Nanobody mutations at a helical site on an Mth938-like protein

A phenylalanine on one helix of the target, a bacterial Mth938-like domain-containing protein, offered its ring to both the loops and the framework of a nanobody (VHH). All structures and effects on binding described here came from computation rather than measurement.

Target sequence: MIEGFRFGTMKILGRSYSSDLKILGGEVLAGWWRREGHWVHLEDLDDIVRFGPDVVVIGKGDPGRMQVDPRLRAFLAEAGIALLEEPTPRAVETFNRLLREGKKVAGAFHLTC

Starting nanobody sequence: EVQLLESGGGLVQPGGSLRLSCAASGFNIDDYLMSWVRQAPGKGPEWVSGILASKGSTYYARSVKGRFTISRDNSKNTLYLQMNSLRAEDTAVYYCARFDLNADDDSDSGAFDYRGQGTLVTVSS

This is the structural model for those sequences.
């Protein structure tokens, strides 16, 4: 699915993206904006929660300064949605692996610092 | 002071419909993430649906998406779950829950605050 990543740029299905983005149901949602740029709150993942994945992979940027709201973490756990958060270079590898394993996976990726 | 009172459960045949209600008091449901959680006999709790009215967002577990609809009536401070196309596996006690944002990770306060006794839904032919 994800063909490559380097700081600020991700290649997905033959297209290059330079904004933060989400991936769900085979669709890339570019221009992912957050009210607090280095935080992920429930409002930032509304579409992913509505999608109902088995696993959400969050790429925290490179080197990985983005933080996940503890309330969001607790909600996802109670809703039965596994959460994996990693620096974006590793998160890309994890996302692709889970897809190959047949998991219903969604991704939310911060591409910069 | 915080109270949640579930109602509307009952016995229904597969394919049938029920509407659950949760009357809330001691707080305004529009200020919280409100959810329905169910517990089937001998199983752990399973989150079913949630609504964050301040953001206009509704959420559904994959097992119920397309069959269940969460809603609320703010004038009555009441949460609803419309359940259609019911199946035997929907049999459970259904609880209304408020998301507890004051808990730290080490406290007895879980993510969901269950205050009611629940309402039993039985789907049987």
């Amino acid at each position: 699915m994800i063909e490559g990543f380097r700081f600020g740029t991700m290649k997905i299905l033959g297209r290059s993206y330079s904004s933060d983005l989400k991936i769900l149901g085979g669709e890339v949602l570019a221009g992912w904006w957050r009210r607090e740029g280095h935080w992920v709150h429930l409002e930032d993942l509304d579409d992913i929660v509505r999608f109902g994945p088995d696993v959400v992979v969050i790429g925290k940027g490179d080197p990985g300064r983005m933080q996940v709201d503890p309330r969001l973490r607790a909600f996802l756990a109670e809703a039965g949605i596994a959460l994996l958060e990693e620096p974006t270079p590793r998160a890309v590898e994890t996302f692709n692996r889970l897809l190959r394993e047949g998991k219903k996976v969604a991704g939310a990726f911060h591409l910069t610092c | 002071e915080v109270q949640l009172l579930e109602s509307g459960g009952g016995l229904v045949q597969p394919g049938g419909s029920l509407r659950l209600s949760c009357a809330a008091s001691g707080f305004n449901i529009d200020d919280y993430l409100m959810s329905w959680v169910r517990q089937a006999p001998g199983k752990g709790p399973e989150w079913v649906s949630g609504i964050l009215a301040s953001k206009g967002s509704t959420y559904y577990a994959r097992s119920v998406k397309g069959r269940f609809t969460i809603s609320r009536d703010n004038s009555k401070n009441t949460l609803y779950l419309q359940m259609n196309s019911l199946r035997a596996e929907d049999t459970a006690v259904y609880y209304c829950a408020r998301f507890d944002l004051n808990a730290d990770d080490d406290s007895d306060s879980g993510a969901f605050d269950y205050r009611g006794q629940g309402t039993l839904v039985t789907v049987s032919s």

Numbering ran sequentially along each chain, without an antibody scheme. In the starting model, that phenylalanine, target F75, lay against binder L33 in CDR1, W47 in the framework and F99 in CDR3. CDR2 faced the acidic target residues E43 and D46, while framework R62 formed a salt bridge with target D54.

1. N28T/G110S was expected to enhance affinity greatly over the start. Binder position 28, in CDR1, made no lasting target contact before or after. In CDR3, S110 grazed target R71, which glycine had not, while binder D100 gained a backbone hydrogen bond to R71 and binder L101 settled against target L42. Serine may have steadied the loop, although neither mutation was tested alone. This variant became the running best.

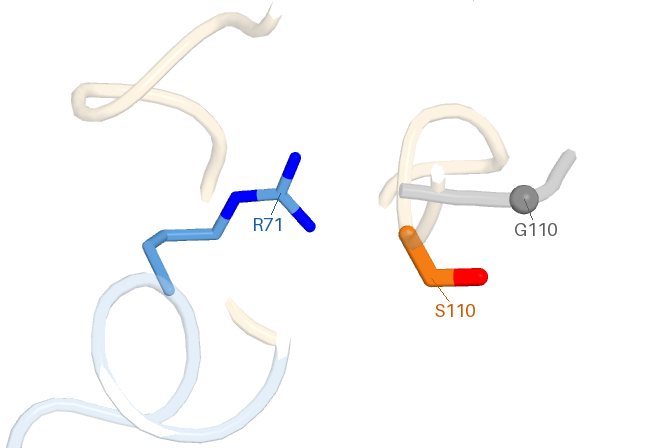
G110S near target R71, with the old binder laid onto the new pose, the old residue gray, the new one orange and the target blue. Dashes in these pictures mark polar contacts in a single prediction; the discussion ignores those that don't recur across predictions.

2. Y59V/S110F was expected to reduce affinity sharply relative to the running best. In CDR2, Y59 had rested against target L42, D46, V49 and R50 and hydrogen-bonded to D46. Valine lacked that reach and the hydroxyl, while phenylalanine added bulk where binder S110 had brushed target R71. Either could explain why the variant had no reliable placement.

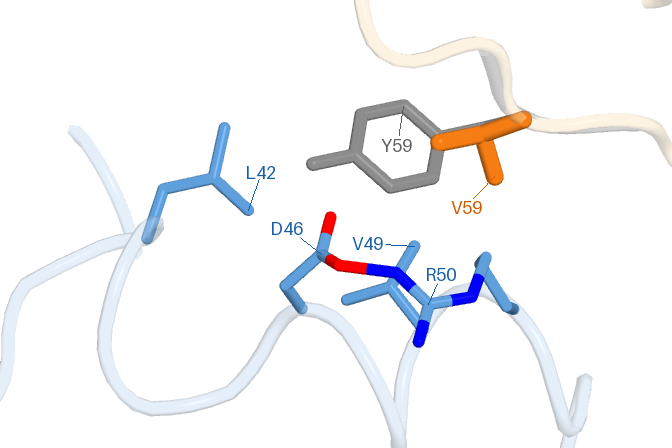
Y59V laid onto the earlier pose, beside target L42, D46, V49 and R50.

3. For F99L/L101F, a large reduction in affinity was expected. In CDR3, F99 had covered target R71, A74 and F75, and L101 had met target L42. No dependable complex emerged after the swap, suggesting that shape mattered as well as hydrophobicity.

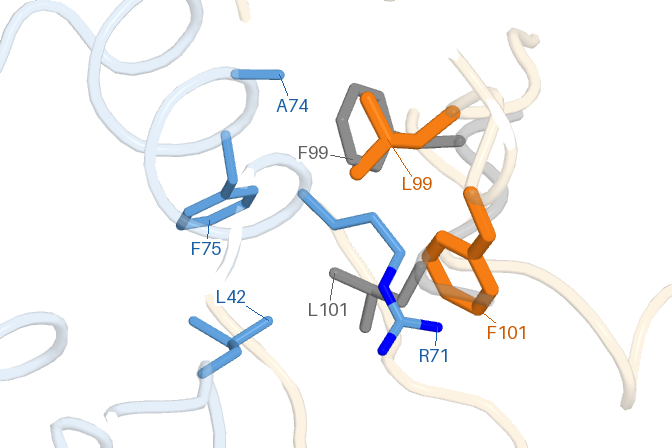
F99L/L101F with target L42, R71, A74 and F75.

4. S110D/F112N, also in CDR3, was expected to reduce affinity severely. Binder F112 had leaned on target F75 and E78, a surface that a small, polar asparagine would probably cover poorly. Aspartate at binder position 110 might have paired with target R71, but the binding mode was too uncertain to tell.

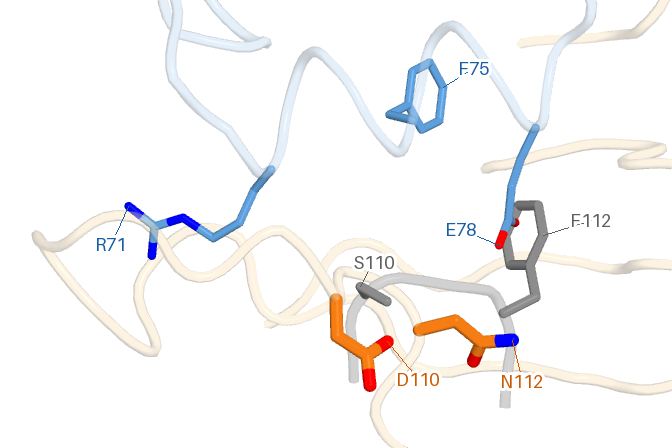
S110D/F112N with target R71, F75 and E78.

5. With A111K/F112R, expected affinity fell far below the running best. In CDR3, A111 had skimmed target E78, and F112 had contacted both it and target F75. Positive charges might seem suited to a glutamate, yet no convincing arrangement resulted. Losing the ring or crowding the alanine's place may have outweighed any attraction.

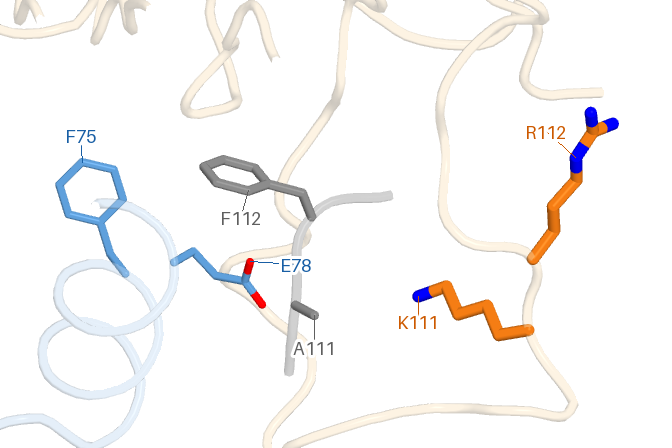
A111K/F112R laid onto the earlier pose, near target F75 and E78.

6. L101F/S109R was expected to reduce affinity greatly. Binder L101 had lain against target L42, and S109 had lightly touched target R71. The variant could not be placed reliably. A rigid ring may have fitted worse than leucine, or the new CDR3 arginine may have repelled R71.

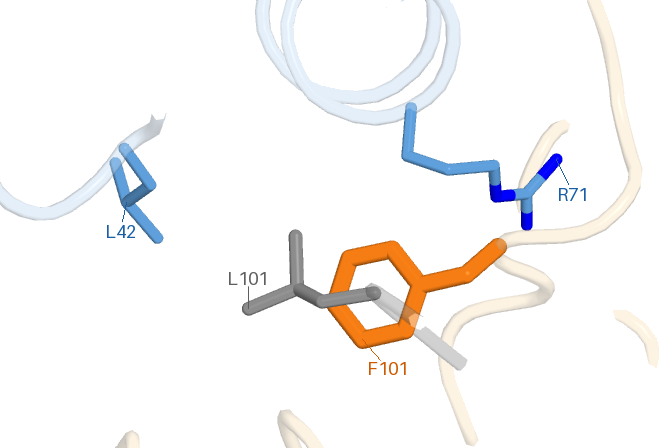
L101F laid onto the earlier pose, with target L42 and R71.

7. S57R/D100E brought a steep reduction in expected affinity. S57 in CDR2 had hydrogen-bonded to target D46, and the backbone of D100 in CDR3 to target R71. Arginine was perhaps too long to replace serine, and glutamate, despite keeping the charge, may have shifted the loop. No trustworthy structure was available to separate these possibilities.

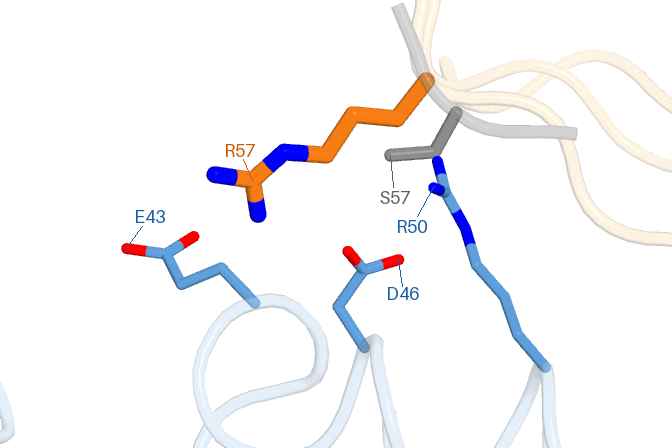
S57R among target E43, D46 and R50.

8. Combining L101F/F112R was expected to reduce affinity heavily. The mutations altered the CDR3 contacts with target L42 and with target F75 and E78, respectively, and left the complex unresolved. Each had fared similarly with other partners, which cast suspicion on both without isolating either.

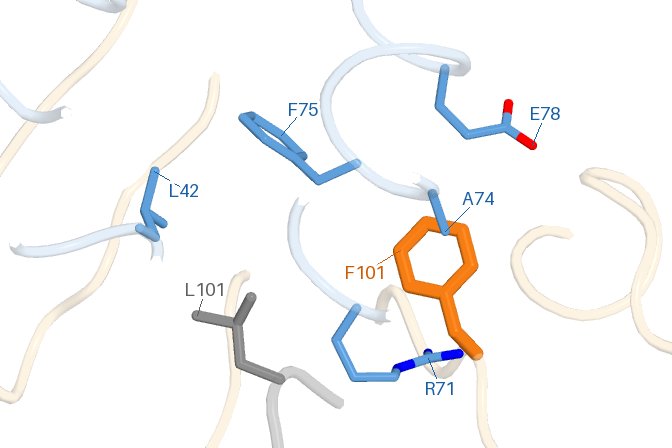
L101F laid onto the earlier pose, with target L42, R71, A74, F75 and E78.

9. A103W/F112Y was expected to reduce affinity by a wide margin. In CDR3, the small A103 had sat against target R71, where tryptophan may not have fitted. Tyrosine kept the ring of binder F112 but added a hydroxyl, potentially awkward beside target F75 and E78. The variant's position on the target remained uncertain.

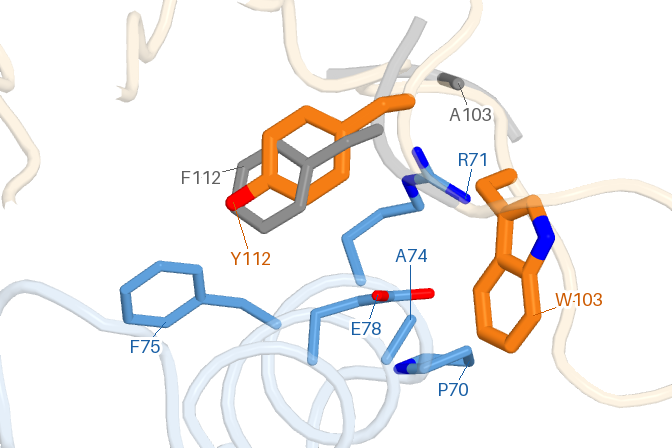
A103W/F112Y laid onto the earlier pose, with target P70, R71, A74, F75 and E78.

10. Expected affinity was much reduced by L33Y/L101W. L33 in CDR1 had touched target F75, and L101 in CDR3 target L42. With larger aromatics in their places, no credible complex formed, possibly because the leucines had already filled the available space.

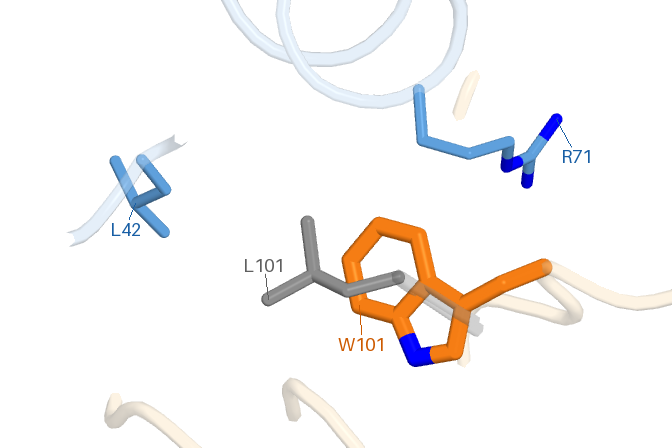
L101W laid onto the earlier pose, beside target L42 and R71.

11. T28N/K55L was expected to enhance affinity. Binder position 28 returned to asparagine, still without a stable contact. In CDR2, K55 had formed a salt bridge with target E43 but also lay near the positive target R35. L55 instead nestled against target E43 and D46; binder L52 gained contact with target L42, while binder Y59 lost its packing against D46. Relief of repulsion and added nonpolar contact plausibly outweighed the lost salt bridge, though the mutations were not separated. This variant, retaining S110, became the running best.

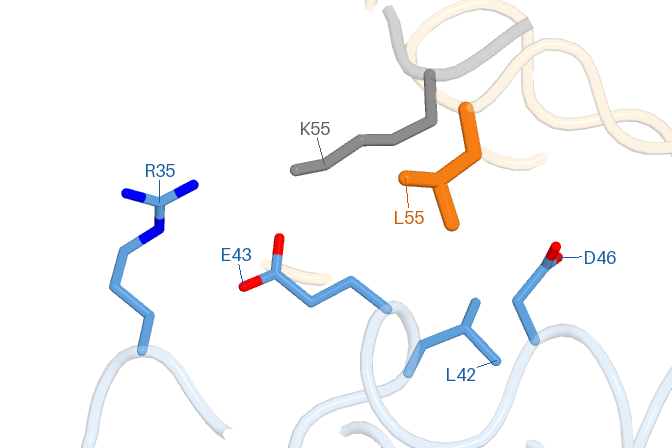
K55L with target R35, L42, E43 and D46.

12. Against the new running best, F99W/D104Q was expected to reduce affinity strongly. In CDR3, W99 kept the contacts with target R71, A74 and F75 and also reached E78, while position 104 had no persistent contact either way. Binder R62 also lost a like-charge encounter with target K104. These apparently harmless changes did not explain the loss.

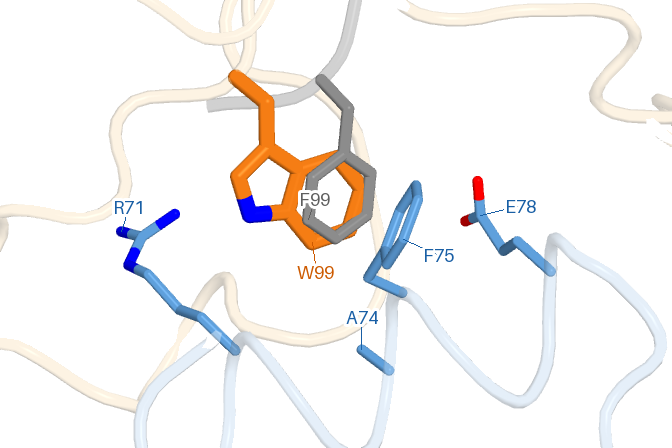
F99W with target R71, A74, F75 and E78.

13. A major reduction in affinity was expected from L52M/F99Q. Methionine put a more flexible chain where L52 in CDR2 had met target L42, and glutamine put a polar amide where binder F99 had covered target R71, A74 and F75. Poorer nonpolar packing may explain the lack of a well-defined complex.

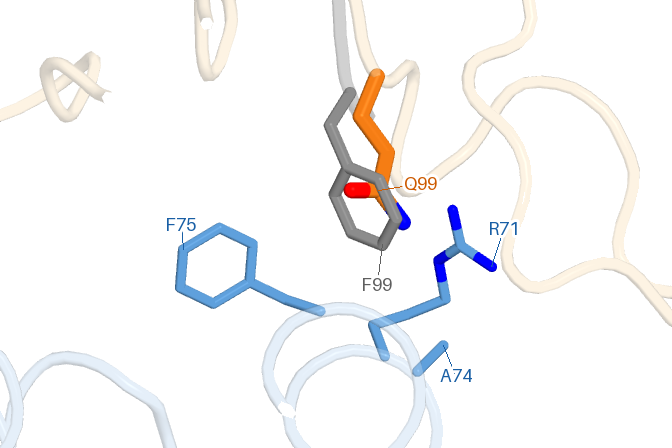
F99Q laid onto the earlier pose, facing target R71, A74 and F75.

14. F99I/L101T was expected to reduce affinity drastically. Both CDR3 replacements were smaller and branched close to the backbone, so they may have fallen short of the target helix bearing F75 and of target L42, respectively. No reliable binding geometry was found.

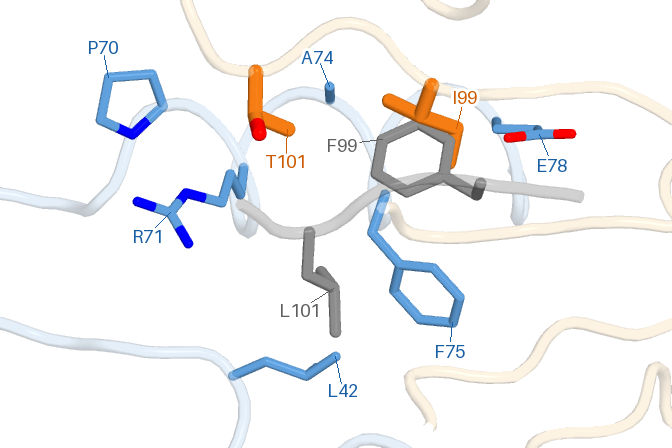
F99I/L101T with target L42, P70, R71, A74, F75 and E78.

15. With L52H/S110N, affinity was expected to be far lower. Histidine brought polarity to the CDR2 contact with target L42, and asparagine enlarged the CDR3 residue that had just reached target R71. Either might have disturbed the fit, and the variant had no clear placement.

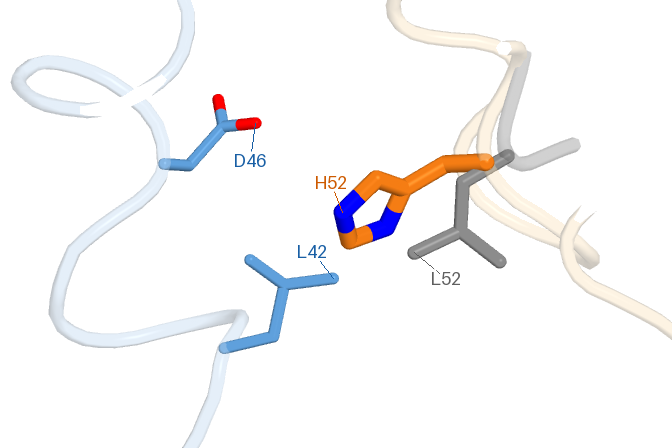
L52H laid onto the earlier pose, near target L42 and D46.

16. F99I/S109L was expected to reduce affinity greatly. CDR3 lost its ring against target R71, A74 and F75, and leucine replaced a serine at the edge of R71. The complex was again poorly defined. Every replacement of binder F99 had accompanied a large loss, consistent with a preference for phenylalanine, although none was tested alone.

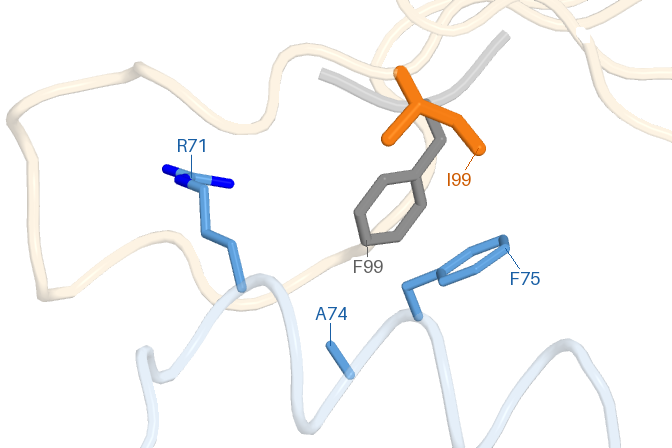
F99I with target R71, A74 and F75.

The overall best was variant 11, which differed from the start by K55L/G110S. Its expected affinity was greatly enhanced over the starting nanobody, and its interface was predicted with moderate confidence.

Final nanobody sequence: EVQLLESGGGLVQPGGSLRLSCAASGFNIDDYLMSWVRQAPGKGPEWVSGILASLGSTYYARSVKGRFTISRDNSKNTLYLQMNSLRAEDTAVYYCARFDLNADDDSDSSAFDYRGQGTLVTVSS

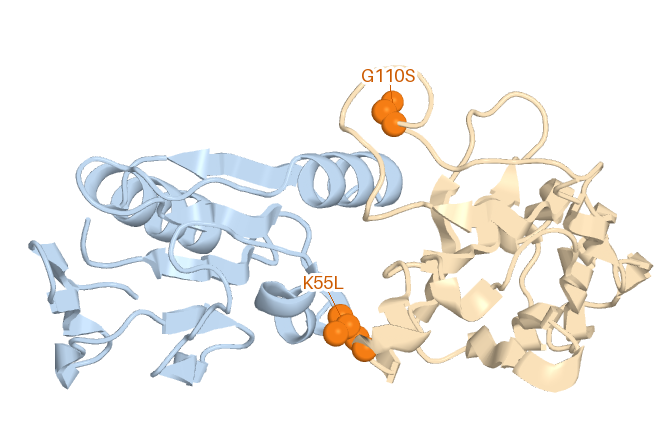
The whole final complex, with the target pale blue, the binder pale orange and the K55L/G110S side chains as orange spheres.

The predictions favored a binder with closely fitted nonpolar side chains against the target's helices. Binder L33, W47, F99 and F112 gathered around target F75, binder L52 and L101 met target L42, and an uncharged binder L55 lay along target E43 and D46. Polar contacts completed the interface: binder S57 and Y59 hydrogen-bonded to target D46, binder R62 paired with target D54, and binder K65 reached the backbone of target R50 and F51. Near target R71 and E78, the favored CDR3 kept small residues, A103, S109, S110 and A111, and offered the D100 backbone to R71.

Because mutations came in pairs, the cautions for individual positions remained inferences. The predictions disfavored replacing binder F99 or F112, even with another aromatic, exchanging the contact leucines for rings or polar groups, giving up the hydroxyls that met target D46, and adding bulk or charge at the small CDR3 positions, even where an opposite charge lay nearby on the target.